# A nanobody interface with a Bacillota nucleotidyltransferase domain protein

The target was a nucleotidyltransferase domain-containing protein from Bacillota.

Target sequence: MNDNMIQELLYGLNTIYGTVLLQVILYGSVARNTNTSESDIDIAVILDTINTKDYEEPLLDFIVDMNLKYDRVFSIIDIKVSDFIKWENTLPFFKNVKKDGVVLWKAA

Starting nanobody, numbered sequentially along the chain: QVQLVESGGGLVQAGDSLRLSCAASGRTDSIELMAWFRQAPGKEREFVAAIIWDDGETYYADSVRGRFTISKDNAKNTVNLRMNSLKSEDTAIYYCAAATEDLGPGDSDDDGDFYWGQGTQVTVSS

Folding the sequences together gives this model.
Amino acid sequence: MNDNMIQELLYGLNTIYGTVLLQVILYGSVARNTNTSESDIDIAVILDTINTKDYEEPLLDFIVDMNLKYDRVFSIIDIKVSDFIKWENTLPFFKNVKKDGVVLWKAA
Amino acid sequence: QVQLVESGGGLVQAGDSLRLSCAASGRTDSIELMAWFRQAPGKEREFVAAIIWDDGETYYADSVRGRFTISKDNAKNTVNLRMNSLKSEDTAIYYCAAATEDLGPGDSDDDGDFYWGQGTQVTVSS
Repeated sequence: MNDNMIQELLYGLNTIYGTVLLQVILYGSVARNTNTSESDIDIAVILDTINTKDYEEPLLDFIVDMNLKYDRVFSIIDIKVSDFIKWENTLPFFKNVKKDGVVLWKAA
Repeated sequence: QVQLVESGGGLVQAGDSLRLSCAASGRTDSIELMAWFRQAPGKEREFVAAIIWDDGETYYADSVRGRFTISKDNAKNTVNLRMNSLKSEDTAIYYCAAATEDLGPGDSDDDGDFYWGQGTQVTVSS
């Protein structure tokens, strides 16, 4: 991922989520440096105790726009922080995000 | 304690769909999460999908994302796994699992974190 792509990703996610956005984490093969040029860009978005369904439509629109602009596949999953904390040592998906993830952005 | 019974396994051809069900009984009010795992011959048991009971949030292994759908029915204390576009590599014994208030997450290995069903065989032939 290049710096322009990261900045546009972070700007869009901050626009969608506003003050509920806690972290943006890159994971998967790109975060591990085992990716190819055709690998998906896997992003976990950690949110402060909200119903993630409220953001589903604007997130989908943003993913489509990013995919078209960069000719890539962004896989973005939003996660309630309460679920992430509670299940981080139990669900393999959360364990992998915790273990391999690279924090791209974190709220103050 | 919780007892889990899987059903819906069988022999299908590649490209087919199949629906698994898992019925929970016993202290079902203690369930916080239900999941599906699978184990192919000679491989370790692997995570397939999970649903968090109170808010309905779902999570999937990358290998099944977009093809499998987990859902729940609170009235029947059941969880379902709809499997579309099945491939030969999906052949495995599929296990239902439940995490409860009584089993602390991360206190032991994966078996100690869940109640487990006995499994249902899914075989996908080409």

None of these binders was made or assayed; every structure and binding effect was computed.

## CDR1 and the target's Lys86 and Trp87

Candidate 1 combined Glu32→Trp, Leu33→Ile, Glu57→Gln and Pro105→Asn, and its complex was predicted to form less readily. In the parent sequence, CDR1 residues Glu32 and Leu33 lay against the target's Trp87, with Glu32 also forming a salt bridge to target Lys86. Glu57, in CDR2, hydrogen-bonded to target Thr52. The variant could not be placed reliably, so the responsible substitution stayed unknown.

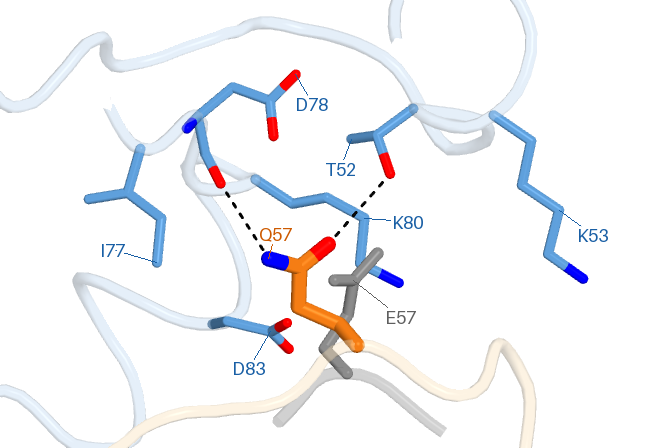
Glu57→Gln near target Thr52, Asp78 and Lys80, with the old side chain gray, the new one orange and target residues blue. These views use one predicted model apiece and draw its polar contacts as dashes; the text goes by what most predictions agree on, which may be fewer bonds.

Binding was evaluated for Glu32→Tyr with Asp113→Ala, which hurt it in the prediction. No dependable pose emerged. Asp113, in CDR3, had only grazed the target's Asn89, making position 32 the likelier cause: tyrosine, like tryptophan before it, added bulk and could not form a salt bridge with target Lys86.

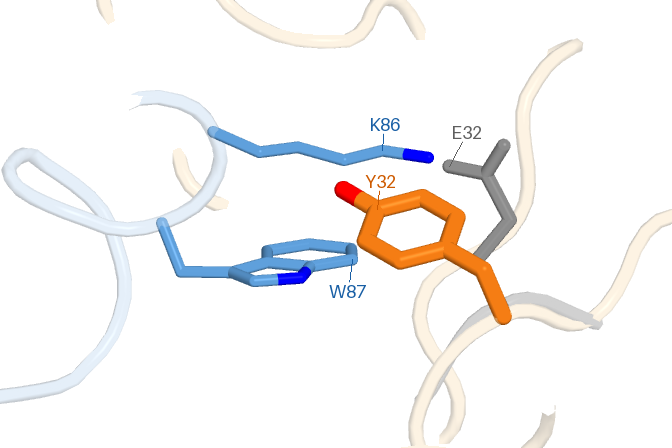
Glu32→Tyr overlaid on the parent pose, beside target Lys86 and Trp87.

## CDR2 and the surface around the target's Phe93 and Phe94

After Tyr59→Ser and Pro105→Leu, predicted binding deteriorated. The ring of CDR2 residue Tyr59 had rested on the target's Phe93 and Phe94, whereas Pro105 in CDR3 merely brushed target Thr90. The new arrangement was uncertain, but a small, polar serine would probably have left those phenylalanines poorly covered.

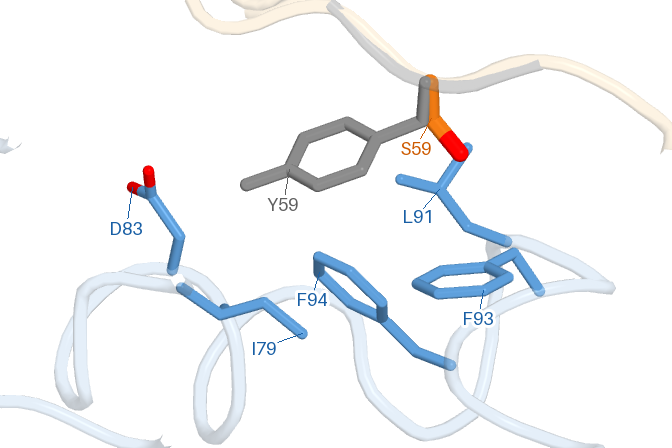
Tyr59→Ser overlaid on the parent pose, near target Phe93 and Phe94.

Next to the parent sequence, the candidate with Glu57→Met, Tyr59→Phe, Pro105→Glu and Asp113→Glu was predicted to bind about equally well, and was not kept. The pose shifted. Phe59 still met the target's Phe93 and Phe94 and reached its Ile77, as did Met57, which gave up the hydrogen bond to target Thr52. Neither new glutamate held a steady contact, but the binder's Leu103 found target Trp87. In this combination, position 59 seemed able to spare its hydroxyl while keeping a ring.

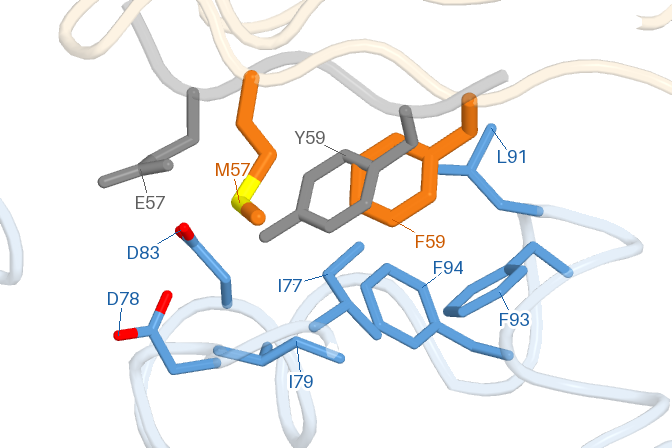
Tyr59→Phe and Glu57→Met with target Ile77, Phe93 and Phe94.

When the binder underwent Leu33→Phe, Tyr59→Lys, Gly106→Arg and Asp113→Tyr, the complex was expected to form less readily. Leu33 had touched the target's Trp87 and Leu91, while positions 106 and 113 had offered little. With no trustworthy pose to inspect, one plausible cost was putting a charged lysine where Tyr59 had covered hydrophobic target surface.

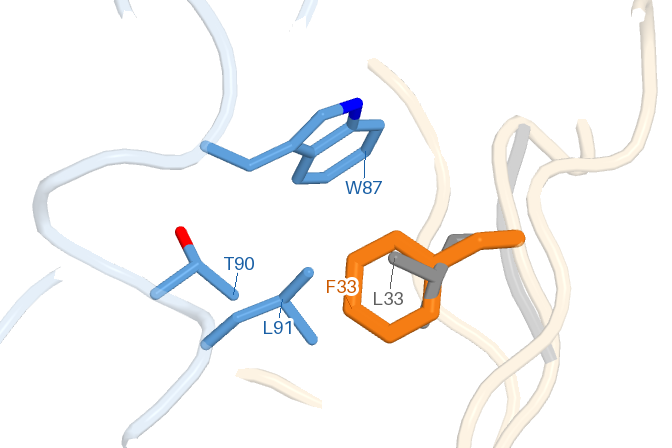
Leu33→Phe overlaid on the parent pose, beside target Trp87, Thr90 and Leu91.

Candidate 6 tested Leu33→Phe, Asp55→Glu, Tyr59→Gln and Phe114→Trp, which together hurt predicted binding. It removed the ring at 59, lengthened the CDR2 acid that paired with target Lys80, and enlarged the side chains against target Trp87 and Thr90. Any of these could explain its poorly defined placement.

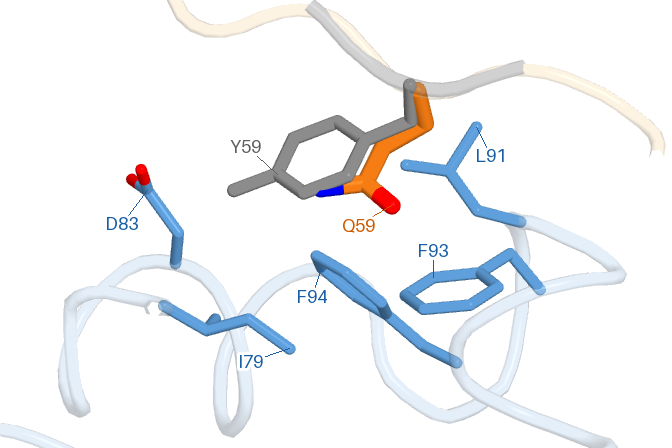
Tyr59→Gln overlaid on the parent pose, near target Leu91, Phe93 and Phe94.

## The binder residues around the target's Trp87

With Leu33→Phe and Gly106→Gln, computed binding deteriorated. Tyr59 was intact, yet the complex remained ill defined. Phenylalanine might have crowded the target's Trp87 and Leu91 in this parent. Alternatively, replacing Gly106, which had no steady target contact, might have restricted the CDR3 backbone.

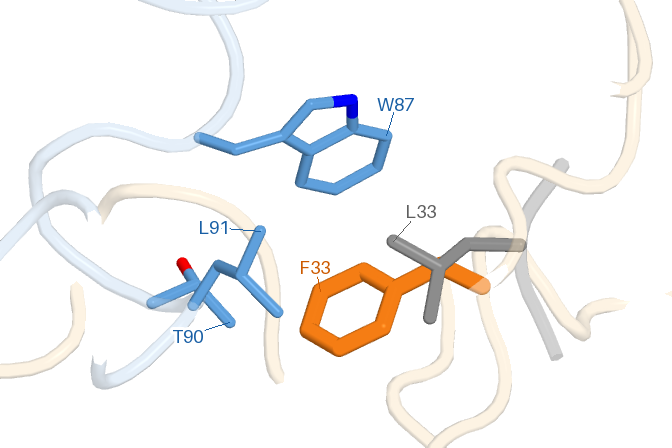
Leu33→Phe beside target Trp87, Thr90 and Leu91.

Compared with the parent sequence, the Ile52→Val, Asp55→Asn, Ala99→Thr and Asp113→Gly variant was predicted to bind worse. The binder's Ile52 in CDR2 and Ala99 in CDR3 had both touched target Trp87; one shrank and the other grew. Asparagine also removed the charge that paired with target Lys80. No reliable pose was available to separate these effects.

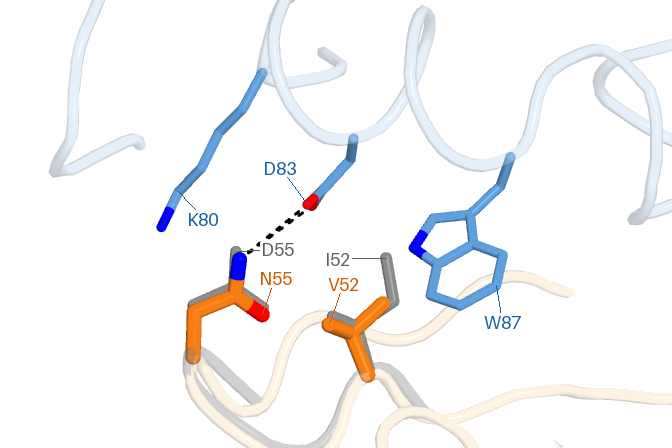
Asp55→Asn and Ile52→Val near target Lys80, Asp83 and Trp87.

Given Ile52→Trp and Gly106→Asn, the nanobody was predicted to form its complex less readily. Ile52 had fitted against the target's Asp83 and Trp87, where a much larger indole may have lacked room. This remained a guess, since the pose was uncertain and the CDR3 glycine had changed too.

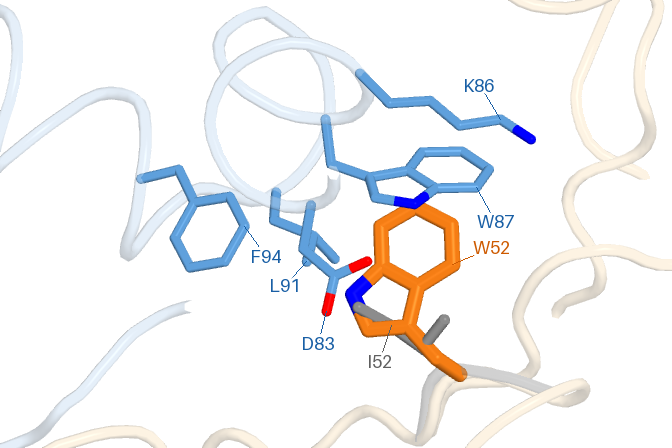
Ile52→Trp overlaid on the parent pose, among target Asp83, Trp87 and Leu91.

## CDR2 and the target strand from Ile77 to Lys80

Binding was evaluated for Glu57→Lys alone, which helped greatly in the prediction. Glutamate had hydrogen-bonded to the target's Thr52 and lain against its Lys80. Lysine kept the Lys80 contact and formed a salt bridge with target Asp78, plus a hydrogen bond to that residue's backbone. Reversing the charge evidently supplied a partner for the target's acid.

Other contacts adjusted: the binder's Tyr59 hydrogen-bonded to the backbone of target Lys80, framework Phe47 reached target Phe93, and framework Arg65 hydrogen-bonded to target Ser75. Binder Asp55 also escaped the nearby negative charge of target Asp83. This candidate became the parent sequence.

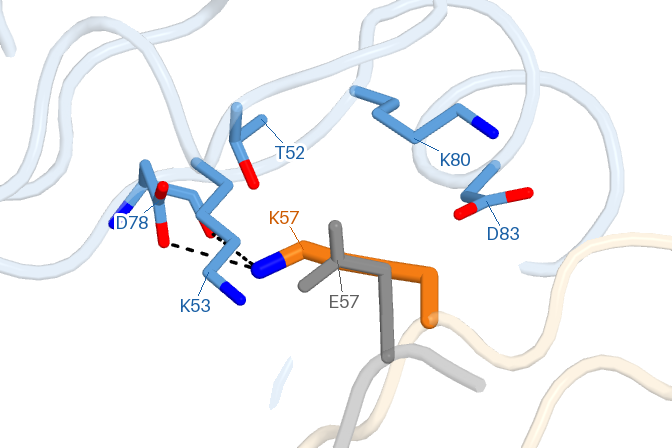
Glu57→Lys with target Thr52, Asp78 and Lys80.

Following Lys57→Thr and Tyr59→Lys, modelled binding deteriorated sharply, and no pose could be trusted. Threonine could not form the salt bridge to target Asp78. In this parent, Tyr59 had lain against the target's Ile79 and Phe94 and hydrogen-bonded to its Asp83, a combination that flexible lysine probably could not reproduce.

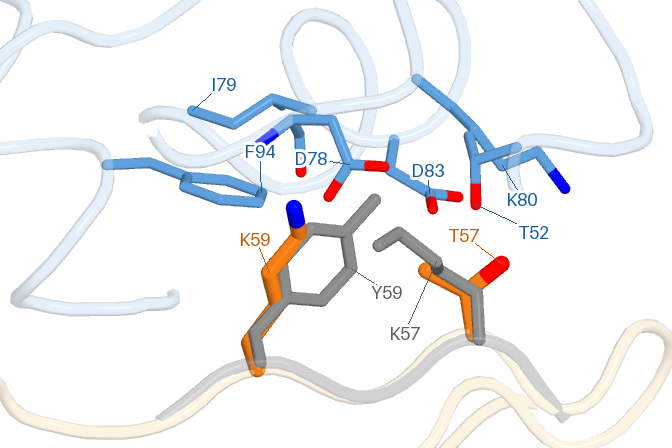
Tyr59→Lys and Lys57→Thr overlaid on the parent pose, near target Asp78, Ile79, Asp83 and Phe94.

## CDR3 and the target surface around Thr90

Next to the parent sequence, the Leu33→Phe and Pro105→Arg variant was predicted to bind far better, and both substitutions were carried forward. Phe33 met the target's Trp87 and Leu91, as leucine had, and neighboring Glu32 gained a hydrogen bond to Trp87. Where proline had scarcely reached target Thr90, Arg105 lay along both Thr90 and Lys86, despite sharing the lysine's charge.

Broader surface contact may have outweighed that repulsion, the renewed approach of binder Asp55 to target Asp83, and the loss of Tyr59's backbone hydrogen bond. Neither substitution could be credited alone. Phe33 had appeared in weaker candidates, so its effect apparently depended on, or was masked by, the accompanying sequence.

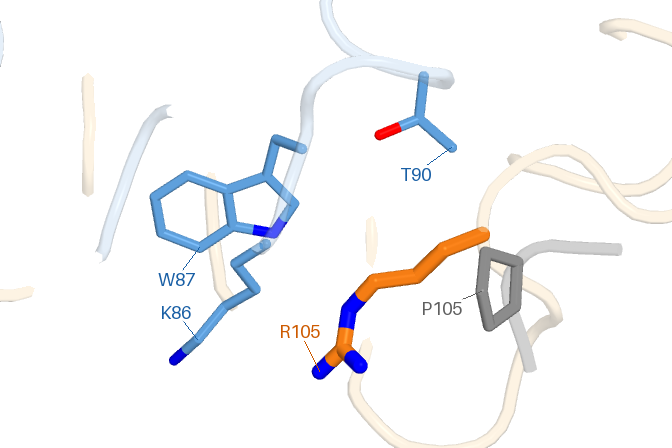
Pro105→Arg beside target Lys86, Trp87 and Thr90.

With Ile52→Leu, Tyr59→Arg, Gly106→Asp and Phe114→Trp, the complex was expected to form far less readily. Ile52 had touched the target's Trp87, and Tyr59 its Ile77, Phe93 and Phe94, while the two CDR3 residues only skimmed Thr90. The variant had no dependable placement. Arginine on the hydrophobic patch was a reasonable suspect, though unproven.

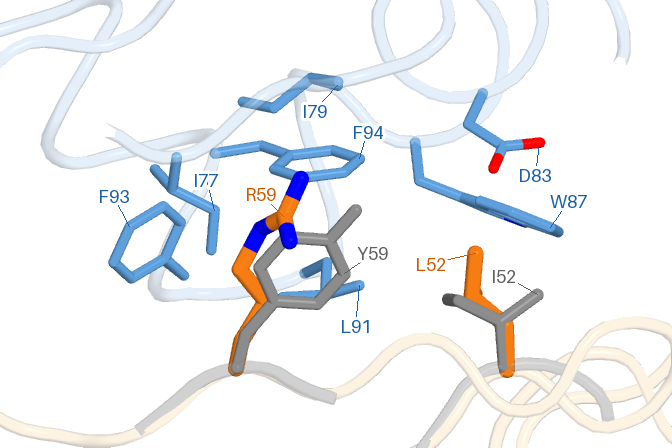
Tyr59→Arg and Ile52→Leu overlaid on the parent pose, near target Ile77, Trp87, Phe93 and Phe94.

Binding was evaluated for Gly106→Gln, Ser108→Asp, Asp113→Leu and Phe114→Tyr, which helped in the prediction, and this CDR3 set entered the parent sequence. Tyr114 settled against the target's Thr90 and hydrogen-bonded to its backbone, something the phenylalanine side chain could not do. Leu113 replaced an acid against Thr90 with a nonpolar surface, and Gln106 made firmer contact with target Asn89. Asp108, like serine, held no steady contact.

The binder's Phe33 also reached Thr90, while Arg105 exchanged its packing there for a backbone hydrogen bond. A closer fit around this threonine probably explained the gain, which belonged to the set as a whole.

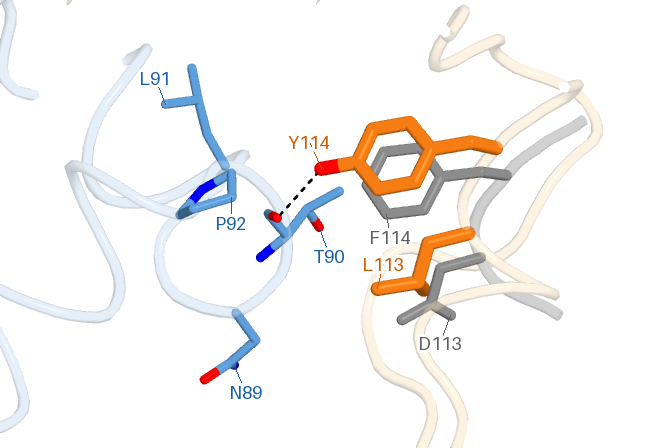
Asp113→Leu and Phe114→Tyr around target Asn89, Thr90 and Leu91.

## The target's Lys80 and the neighboring hydrophobic surface

After Asp55→Thr alone, predicted binding deteriorated. Aspartate had formed a salt bridge with the target's Lys80 while sitting near its like-charged Asp83. Threonine removed that repulsion but hardly reached Lys80, and the binder's Lys57 lost its hydrogen bond to the backbone of target Asp78. The salt bridge therefore seemed worth its cost, perhaps partly because it positioned CDR2.

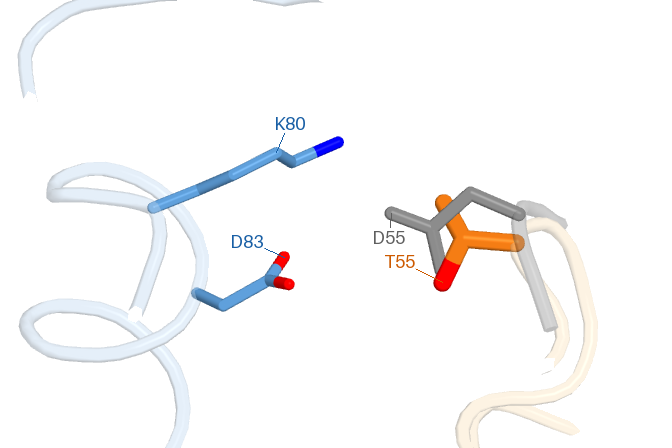
Asp55→Thr near target Lys80 and Asp83.

Against the parent sequence, the Tyr59→Met and Arg105→Ser variant was computed to bind far worse. Methionine retained the target's Phe93 and Phe94 and touched its Leu91, but lost Ile77 and Ile79. Ser105 held none of arginine's contacts with target Lys86 and Thr90. The binder also lost Glu32's hydrogen bond to Trp87 and Gln106's contact with Asn89. New interactions, including a salt bridge from binder Asp54 to target Lys80, apparently could not compensate.

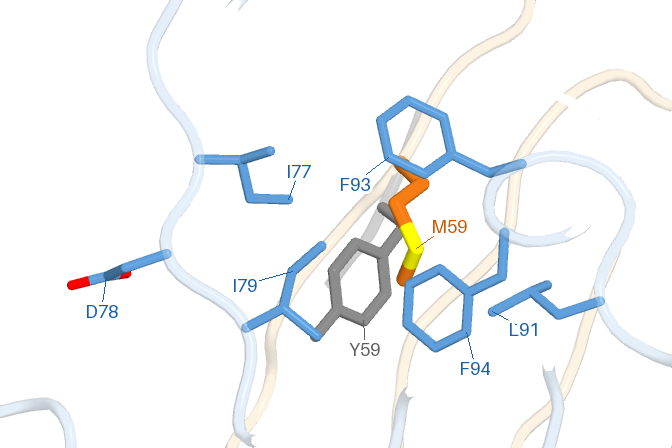
Tyr59→Met among target Ile77, Ile79, Phe93 and Phe94.

When the binder underwent Asp55→Asn and Tyr114→Gln, its complex was predicted to form far less readily. Asparagine kept aspartate's shape without the charge that paired with target Lys80, and glutamine removed the phenolic ring that had rested on and bonded to target Thr90. Both losses could have contributed, although the pose was too uncertain to tell.

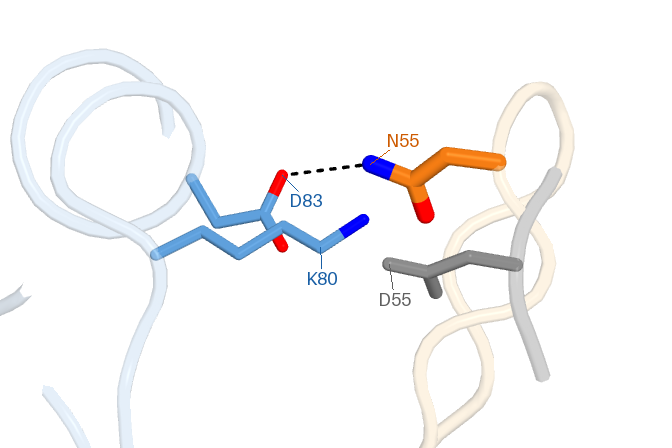
Asp55→Asn beside target Lys80 and Asp83.

Candidate 18 combined Phe33→Lys, Ile52→Leu, Arg105→Ser and Leu113→Ile, which severely hurt predicted binding. All four positions had touched the target between Lys86 and Leu91. No reliable pose resulted. Replacing the Phe33 ring with a charge and shortening Arg105 seemed likelier causes than the two isomer swaps, but none was isolated.

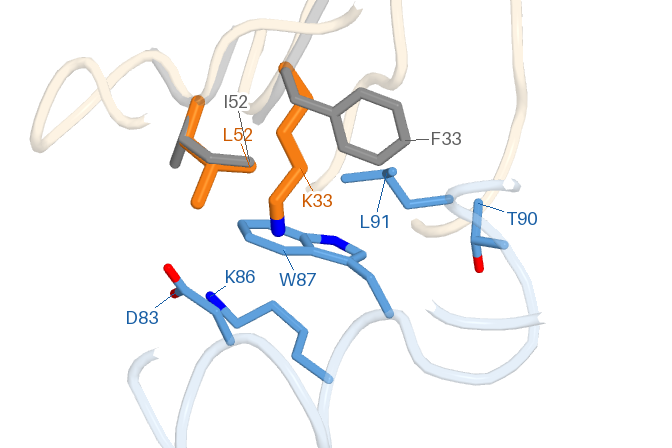
Phe33→Lys and Ile52→Leu overlaid on the parent pose, near target Trp87, Thr90 and Leu91.

## What the target wanted from a binder

The best design was candidate 14, carrying Leu33→Phe, Glu57→Lys, Pro105→Arg, Gly106→Gln, Ser108→Asp, Asp113→Leu and Phe114→Tyr. It had a confidently modelled interface and was predicted to bind far better than the starting nanobody.

Its sequence: QVQLVESGGGLVQAGDSLRLSCAASGRTDSIEFMAWFRQAPGKEREFVAAIIWDDGKTYYADSVRGRFTISKDNAKNTVNLRMNSLKSEDTAIYYCAAATEDLGRQDDDDDGLYYWGQGTQVTVSS

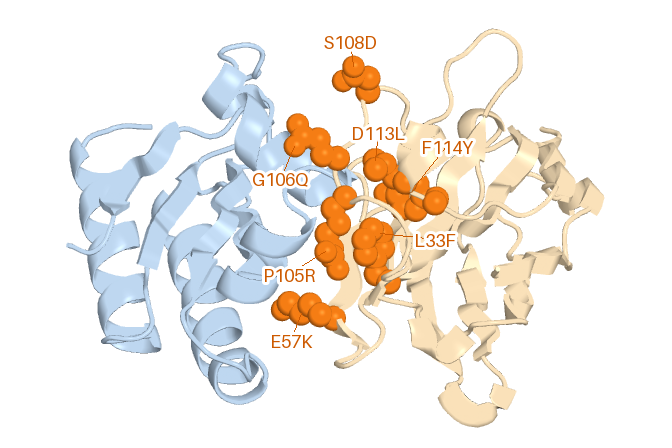
The whole final complex, with the target pale blue, the binder pale orange and side chains differing from the start as orange spheres.

The predictions favored complementary charges in CDR2: lysine at 57 for the target's Asp78, and aspartate at 55 for its Lys80. These had the clearest support, each from a single substitution.

They also favored hydrophobic cover. An aromatic ring at binder position 59 spanned the target's Ile77, Ile79, Phe93 and Phe94. Phe33, Ile52 and Glu32 met target Trp87, and framework Phe37 and Phe47 met target Pro92. In CDR3, the favored combination was a long arginine at 105, leucine at 113 and tyrosine at 114 around target Thr90, with Gln106 against Asn89. Further salt bridges joined binder Arg65 to target Asp40 and Asp42, and binder Asp110 to target Lys95, though neither position was varied.

The predictions argued against neutralizing Asp55 and, more tentatively because other substitutions came along, against removing the ring at 59, replacing Ile52, placing large aromatics at 32 or shortening Arg105. Nearby like charges were tolerated at binder positions 55, 62 and 105, so the predictions favored weighing everything a side chain did before replacing it to relieve a repulsion.